# Mutating a nanobody against an HTH iclR-type domain-containing protein

The target is an HTH iclR-type domain-containing protein from Bacteroidales: MDAKTKTINILKETRKVPAHVLEGRKKYVRIRKAILESLKEEGKTIPQIAEATQLPLSETTYYLMTLHKFGEVAVEGIDDMDEYYIYKLTK

The starting nanobody and first template, numbered sequentially along its chain: QWQLVESGGGLVQAGGSLRLSCTASGFTVSIVIMGWYRQTAGNEREWVALIWDSGSIAYADSVKGRFTISRDNAKNTVYLQMNSLKPEDTAVYYCAAFDFDGRAPSWGQGTPVTVSS

Predicted starting complex, target first:
């Protein structure tokens, strides 16, 4: 089986959403909703978001930055210790 | 201690190109989010491009199609290829590194870029 035929077969298989890809998308949707909800009343630092959502800090950081990538959150400022940005919903 | 050193800035005519480099020490660029930001006088730093540990990439709307972020893990270096430069791209460009600890990024000292018309 040549490399081109192998590539085509892989692409055909990925058109059926594998369970791990579907679970990744479901996880993103749940976490996105939780993070955005936590920011509805006021901007928060990532540790504050982690506390409000009960997510590990590393996951909160990863997904918050993903929301920033998609333009759903923006930096509002930095905290008084200059350690953590404050994030808000994009309007 | 995380350190970032930018290079490659300079003066270029509108329509020209520059490639910025950011060499990291104290950490591996492939396990964090790396980014390029820029700042004009009197304004806050604005993000330009981000590259995730996974290799996923994002660009600010103002640079899409003109700028390309890339990563060379063997050299522990991140690049910003800037094409079709415009006078409004004039800024000091900063490399940024985000750990997954929620903190504000680590910054380089910046490399100035001037685009003349």
């Amino acid at each position: 089986m040549d490399a081109k035929t192998k590539t085509i077969n892989i692409l055909k298989e990925t058109r059926k959403v594998p369970a791990h890809v579907l679970e990744g998308r479901k996880k993103y949707v749940r976490i996105r909703k939780a993070i955005l909800e936590s920011l509805k009343e006021e901007g928060k630092t990532i540790p504050q978001i982690a506390e409000a959502t009960q997510l590990p800090l590393s996951e909160t950081t990863y997904y918050l930055m993903t929301l920033h990538k998609f333009g759903e959150v923006a930096v509002e400022g930095i905290d008084d210790m200059d350690e953590y940005y404050i994030y808000k919903l994009t309007k | 201690q995380w350190q970032l050193v930018e290079s490659g800035g300079g003066l270029v005519q509108a329509g020209g190109s520059l490639r910025l480099s950011c060499t990291a020490s104290g950490f591996t660029v492939s396990i964090v989010i790396m980014g390029w930001y820029r700042q004009t006088a009197g304004n806050e730093r604005e993000w330009v491009a981000l590259i995730w540990d996974s290799g996923s990439i994002a660009y600010a709307d103002s640079v899409k199609g003109r700028f390309t972020i890339s990563r060379d893990n063997a050299k522990n270096t991140v690049y910003l290829q800037m094409n079709s430069l415009k006078p409004e791209d004039t800024a000091v460009y900063y490399c940024a590194a985000f750990d997954f600890d929620g903190r504000a990024p680590s910054w380089g000292q910046g490399t100035p870029v001037t685009v003349s018309s």

All structures and binding changes described here are computational predictions, not experimental observations.

## 1. What does F98S + A104R do to the starting nanobody?

Computed binding goes down sharply. In the template's CDR3, Phe98 rests against target Met65, while Ala104 lies on target Tyr85 and shares a main-chain hydrogen bond with target Glu83. Serine gives up a hydrophobic ring, and arginine may crowd the close approach of the two backbones. The variant has no reliably predicted position on the target, so both explanations are inferences. The template is kept until a design scores above it.

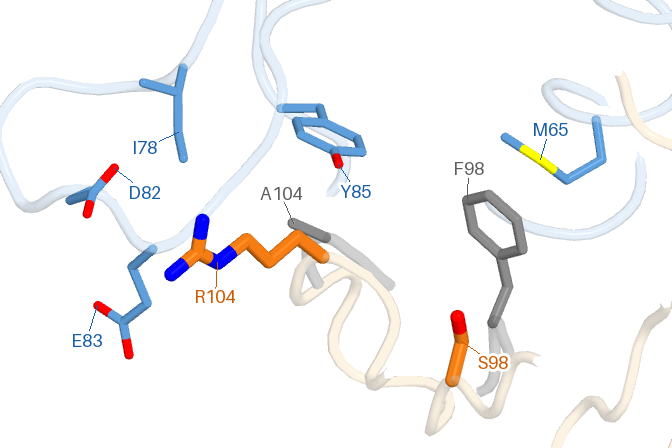
F98S + A104R near target Met65, Glu83 and Tyr85, with old side chains in gray, new ones in orange and target residues in blue. Only one of the repeated predictions is pictured each time, with dashes for its possible hydrogen bonds; the text follows the consensus of the predictions, so the two can differ.

## 2. How does W52I + A58Y fare in CDR2?

This design scores below the template. Binder Trp52 originally covers target Met65 and Lys69, and binder Ala58 also touches that lysine. Isoleucine offers less surface than tryptophan, and tyrosine needs much more room than alanine. Either could spoil the fit, but the new contacts are uncertain.

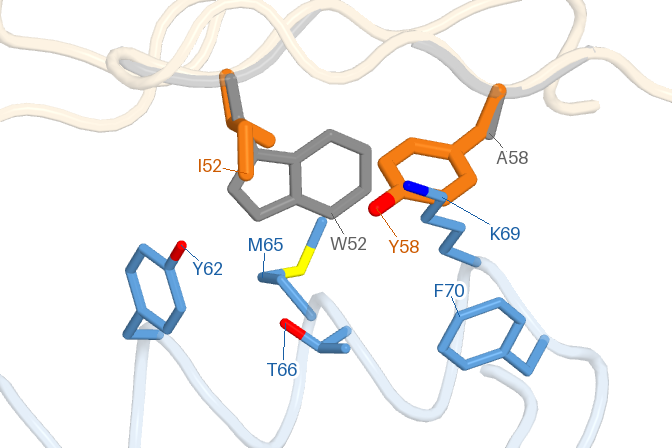
W52I + A58Y, laid onto the template's pose beside target Tyr62, Met65 and Lys69.

## 3. What follows from S54W + G102R?

Predicted binding is much weaker. Ser54 in CDR2 has no lasting contact to lose, whereas the backbone of Gly102 in CDR3 hydrogen-bonds to target Thr61. Glycine permits tight turns and close approaches that arginine may prevent. With no dependable model of this complex, the bulky new tryptophan remains a suspect too.

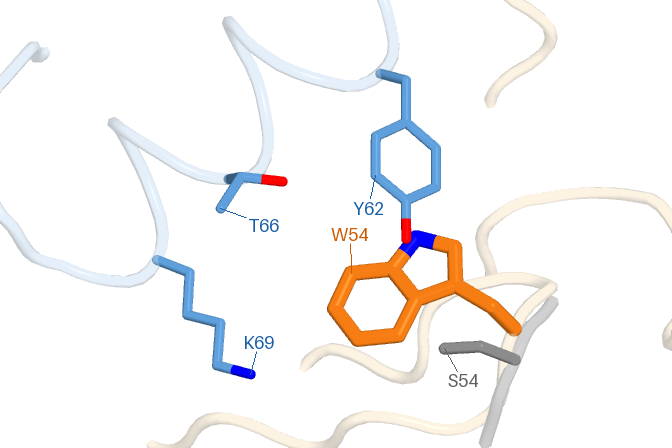
S54W, overlaid on the template's pose near target Tyr62, Thr66 and Lys69.

## 4. Where does I33T + F100Y rank?

It scores far below the template. Ile33 in CDR1 touches target Met65, and Phe100 in CDR3 lies along Ser58, Thr61 and Tyr62 of a target helix. Each mutation brings a hydroxyl to a nonpolar side chain, and threonine also shortens the reach toward the methionine. That may be the cost, though the variant cannot be placed reliably and this pair does not separate the two effects.

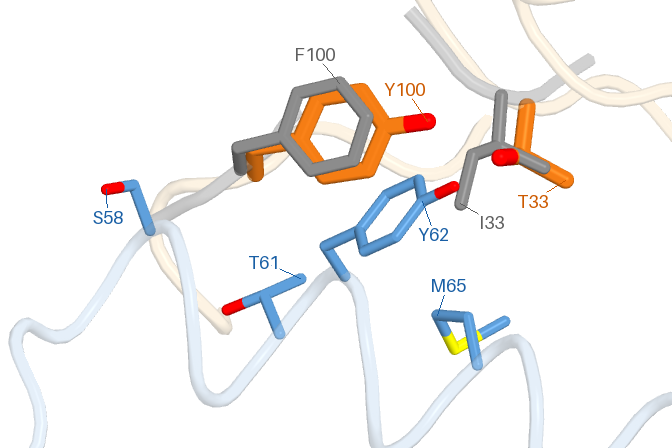
I33T + F100Y with target Ser58, Thr61, Tyr62 and Met65.

## 5. How does CDR3 respond to A104I + P105Y?

The pair is computed to be highly unfavorable. Binder Ala104 and Pro105 both sit against Tyr85, on a strand of the target. Both replacements are larger, and losing proline also frees the backbone. No clear binding geometry emerges, but a plausible reading is that this stretch must stay compact to keep its main-chain bond to target Glu83.

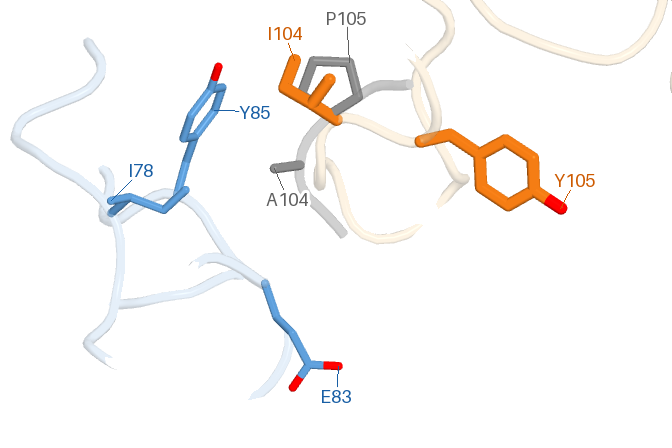
A104I + P105Y, placed on the template's pose beside target Ile78, Glu83 and Tyr85.

## 6. What is the effect of L50F + A104P?

Computed binding goes down a long way. Leu50 in CDR2 only grazes target Met65 and His68, while binder Ala104 pairs its backbone with that of target Glu83. Proline lacks an amide hydrogen and restricts the chain, so it could disrupt this pairing. Phenylalanine might also crowd its neighbors, and the predicted structure is too uncertain to decide.

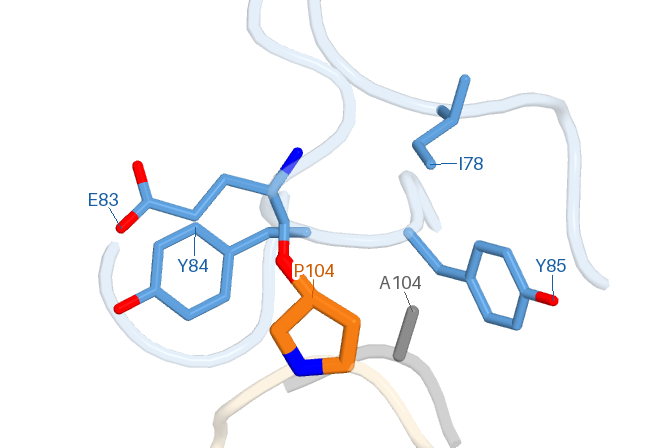
A104P with target Ile78, Glu83, Tyr84 and Tyr85.

## 7. How does I33L + F100L compare with the template?

Its predicted binding is weaker. Both binder positions stay hydrophobic, but moving the branch point at 33 may alter the fit against target Met65. At 100, leucine replaces the ring that spans target Ser58, Thr61 and Tyr62. Shape therefore seems to matter, although the variant's own contacts are unresolved.

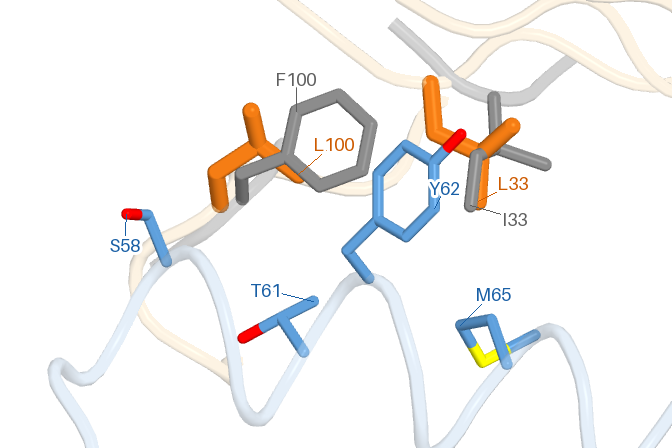
I33L + F100L beside target Ser58, Thr61, Tyr62 and Met65.

## 8. What happens with A58D + F100L?

Computed binding goes up, and this design becomes the template. Binder Asp58 keeps alanine's contact with target Lys69 and adds a salt bridge to it. Binder Leu100 still meets target Ser58 and Thr61 but no longer reaches Tyr62. The charge pair is the likelier source of the gain, though neither mutation is tested alone.

Nearby contacts rearrange as well. Framework Trp47 shifts from target His68 to Lys69, which loses its contact with binder Trp52 and its hydrogen bond to binder Ser56. Framework Trp107 gains a hydrogen bond to target Tyr85.

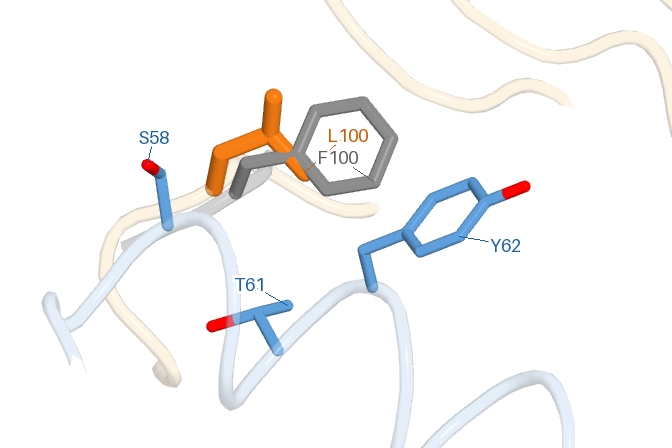
F100L alongside target Ser58, Thr61 and Tyr62.

## 9. What does W52F + R103H do to the new template?

Predicted binding is about the same, so the template stays. Binder Phe52 keeps tryptophan's contact with target Tyr62 but lets go of Met65, which binder Leu50 now touches. In CDR3, Arg103 has a salt bridge to target Glu83 and leans on Tyr84; histidine instead lies against both and hydrogen-bonds to Tyr84.

Binder Leu100 also gains a main-chain bond to target Ser58, while binder Asp58 loses its packing against target Lys69. These exchanges appear to cancel, suggesting that the salt bridge at 103 is replaceable.

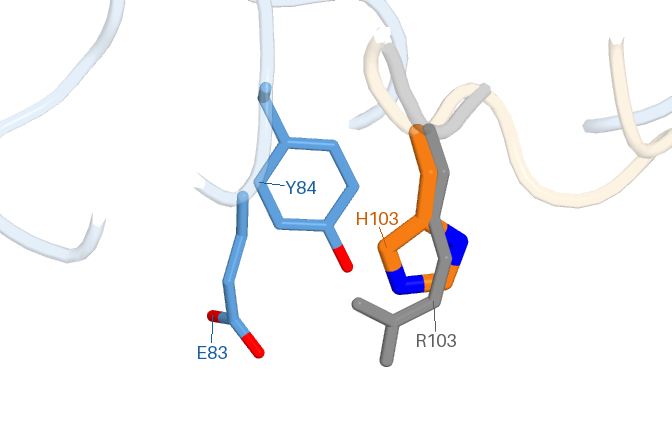
R103H next to target Glu83 and Tyr84.

## 10. How does L50F + A104P fare on this template?

It scores far below the template, as it does in design 6. Binder Leu50 has no stable target contact here, while binder Ala104 still bonds to target Glu83 and touches Tyr85. Disturbed backbone pairing remains a reasonable guess, but the complex is again poorly defined and the two mutations are never separated.

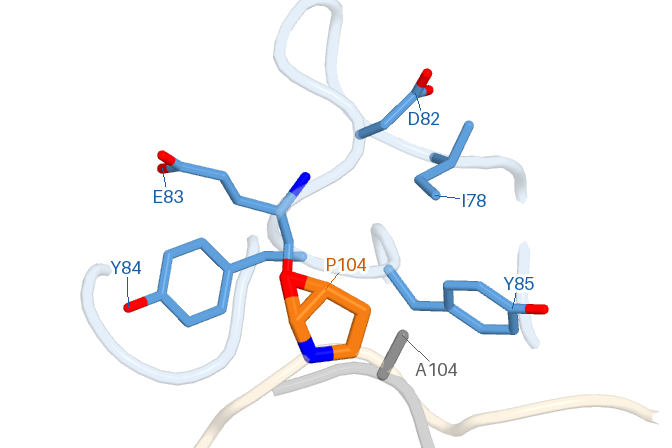
A104P among target Asp82, Glu83, Tyr84 and Tyr85.

## 11. What comes of G102L + R103E?

The combination is computed to be very unfavorable. Leucine adds bulk where the backbone of binder Gly102 approaches target Thr61. Glutamate reverses the charge of binder Arg103, so attraction to target Glu83 could turn into repulsion. Both ideas rest on the template's contacts, since the variant finds no convincing placement.

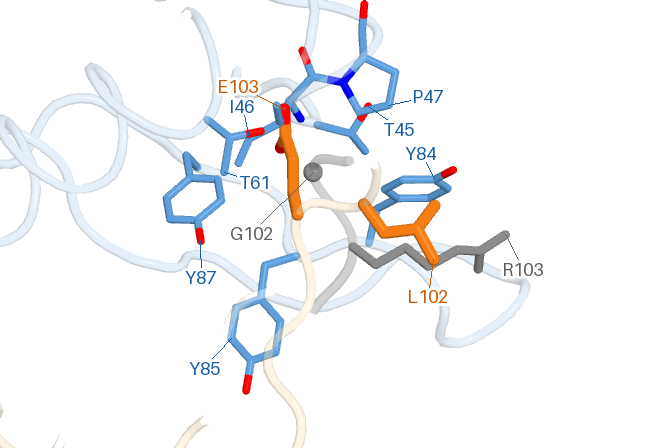
G102L + R103E, superimposed on the template's pose near target Pro47, Thr61 and Tyr84.

## 12. Where does W52Y + R103Y stand?

Predicted binding is far weaker. The mutations replace the binder's tryptophan against target Tyr62 and Met65 and its arginine against target Glu83 and Tyr84. Design 9 tolerates other rings at both positions, so tyrosine's extra length or its hydroxyl may fit poorly at one of them. There are no trustworthy new contacts to explain the difference.

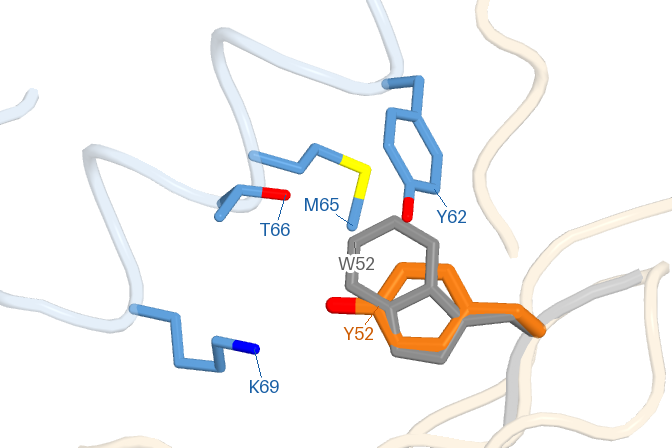
W52Y, laid onto the template's pose by target Tyr62, Met65 and Lys69.

## 13. What does L50I + F98L change?

Computed binding goes down steeply. Binder Leu50 makes no consistent contact, which directs suspicion toward binder Phe98 on target Met65. Leucine is hydrophobic but may not fill the ring's space. The variant's placement is uncertain, and isoleucine at 50 could also disturb the nanobody's own packing.

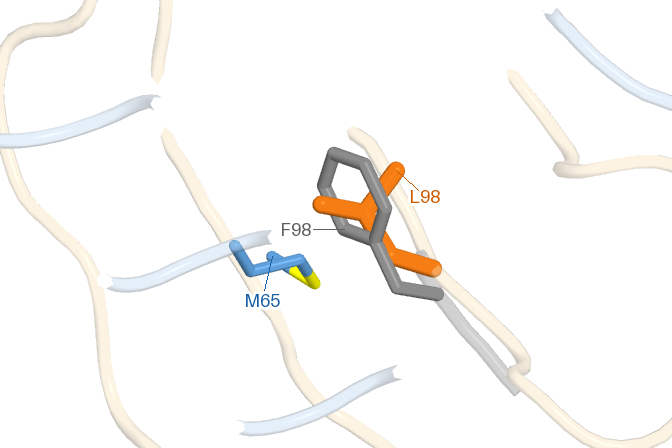
F98L, overlaid on the template's pose beside target Met65.

## 14. How does D99S + L100G score?

It scores far below the template. In CDR3, Asp99 only brushes target Thr61, whereas Leu100 rests on target Ser58 and Thr61. Glycine removes that side chain and makes the loop more flexible. This seems the likelier cause, although no reliable structure supports it.

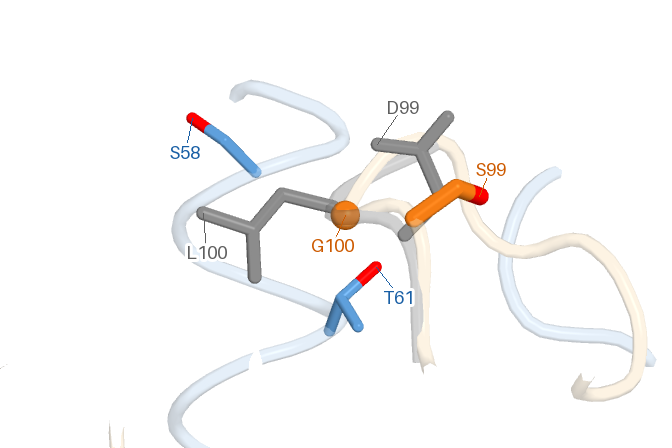
D99S + L100G with target Ser58 and Thr61.

## 15. What results from W52F + D101G?

Predicted binding is weaker. As in design 9, binder Phe52 keeps target Tyr62 and leaves Met65 to binder Leu50. In CDR3, Gly101 retains aspartate's faint contacts with target Leu57, Thr61 and Tyr84 and also skims target Pro47. Binder Leu100 gains a backbone hydrogen bond to target Thr61. These contacts do not readily explain the decline; a looser loop is one possibility.

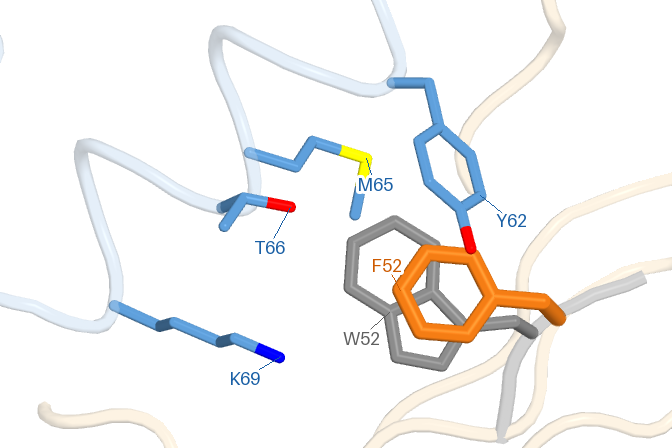
W52F near target Tyr62, Met65, Thr66 and Lys69.

## 16. What is the outcome of L100T + G102Q?

These mutations are computed to be strongly unfavorable. Threonine offers target Ser58 and Thr61 less nonpolar surface than binder Leu100 does, and glutamine may hinder the backbone bond from binder position 102 to Thr61. The new arrangement is unclear. Every design that replaces Gly102 scores far below its template, though each carries a second mutation.

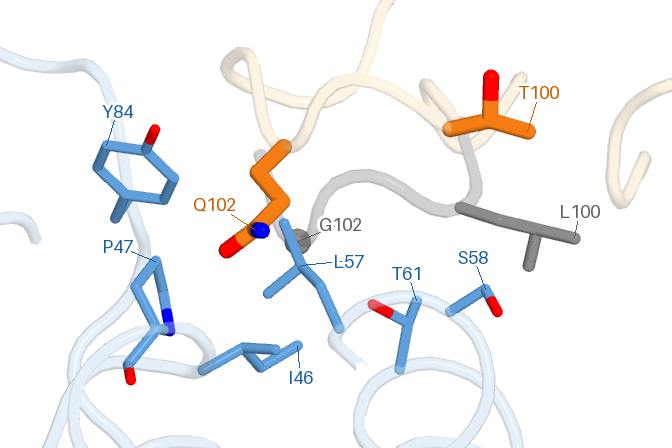
L100T + G102Q, set on the template's pose near target Leu57, Ser58, Thr61 and Tyr84.

## 17. How does F98M + R103D compare?

Computed binding goes down markedly. Flexible methionine replaces the binder's rigid ring against target Met65, and aspartate puts a negative charge where binder Arg103 pairs with target Glu83. Repulsion would agree with design 11, but without a well-defined complex the loss cannot be assigned to either mutation.

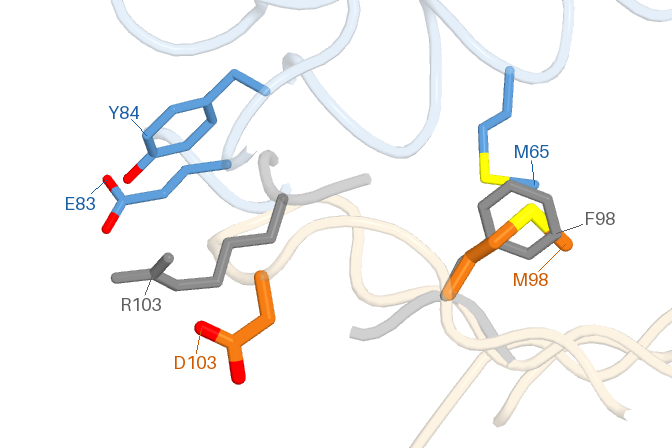
F98M + R103D, superimposed on the template's pose with target Met65, Glu83 and Tyr84.

## 18. What does D101N + R103S do?

Predicted binding is much weaker. Asparagine removes the charge from binder position 101, which has only glancing target contacts. Serine at 103 is probably too short to span target Glu83 and Tyr84 as arginine and histidine do. The geometry is unresolved, and design 15 leaves open a role for Asp101 as well.

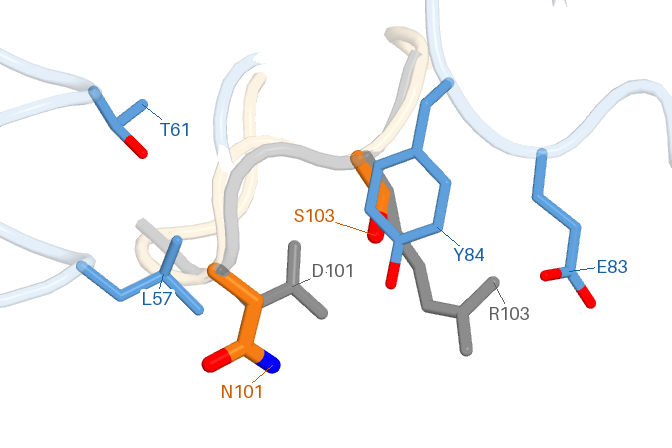
D101N + R103S, laid onto the template's pose near target Leu57, Thr61, Glu83 and Tyr84.

## 19. Where does D99S + L100Y rank?

It scores above the template and replaces it. Binder Tyr100 keeps leucine's contacts with target Ser58 and Thr61 and reaches Tyr62, as the original phenylalanine does. Binder Ser99, like aspartate, only grazes target Thr61. The restored aromatic contact is the likeliest explanation, though the lost charge may contribute.

Both Ser99 and Tyr100 can evidently be accommodated. This points toward L100G as the problem in design 14 and, allowing for the different template, toward I33T in design 4.

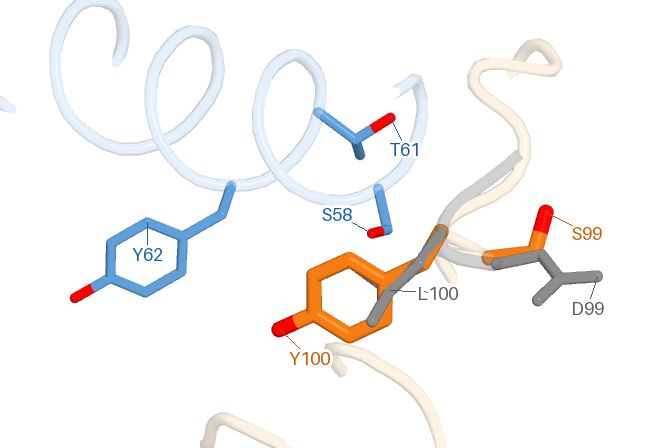
D99S + L100Y beside target Ser58, Thr61 and Tyr62.

## What does this target want from a binder?

Design 19 is the best overall, carrying A58D + D99S + F100Y relative to the start. It scores far above the starting nanobody, and its interface is predicted with moderate confidence.

Its sequence is: QWQLVESGGGLVQAGGSLRLSCTASGFTVSIVIMGWYRQTAGNEREWVALIWDSGSIDYADSVKGRFTISRDNAKNTVYLQMNSLKPEDTAVYYCAAFSYDGRAPSWGQGTPVTVSS

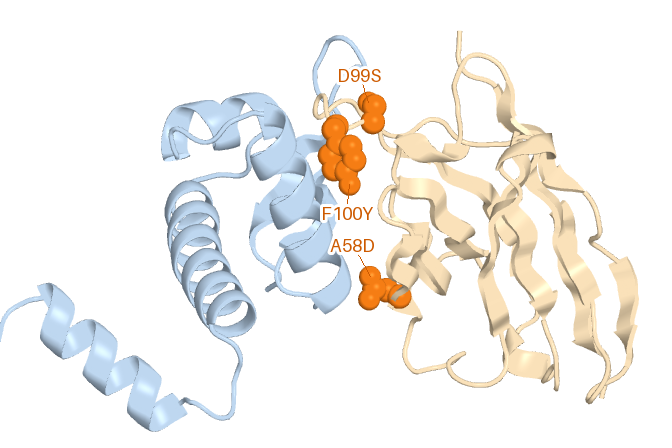
The whole final complex, with the target in pale blue, the binder in pale orange and the side chains changed by A58D + D99S + F100Y as orange spheres.

On the target's helical surface, the predictions favor hydrophobic cover with a complementary charge beside it. Binder Ile33, Trp52 and Phe98 gather around target Met65, and an aromatic ring at binder position 100 spans target Ser58, Thr61 and Tyr62. Binder Asp58 pairs with target Lys69, with framework Trp47 alongside.

On the target's loop and strand, they favor a compact, closely fitting CDR3. Binder Ala104 bonds to the backbone of target Glu83, while binder Pro105 and Trp107 engage target Tyr85. Binder position 103 suits a side chain that reaches both target Glu83 and Tyr84: arginine, or histidine in the one pairing tried. Just before it, Gly102 holds the binder's backbone against target Thr61.

The predictions disfavor designs with a large side chain at binder position 102, bulk or proline at 104, an acid, serine or tyrosine at 103, a small residue at 100, or a replacement for Ile33, Phe98 or Asp101. Because every design changes two residues at once, each of these single-position preferences remains an inference.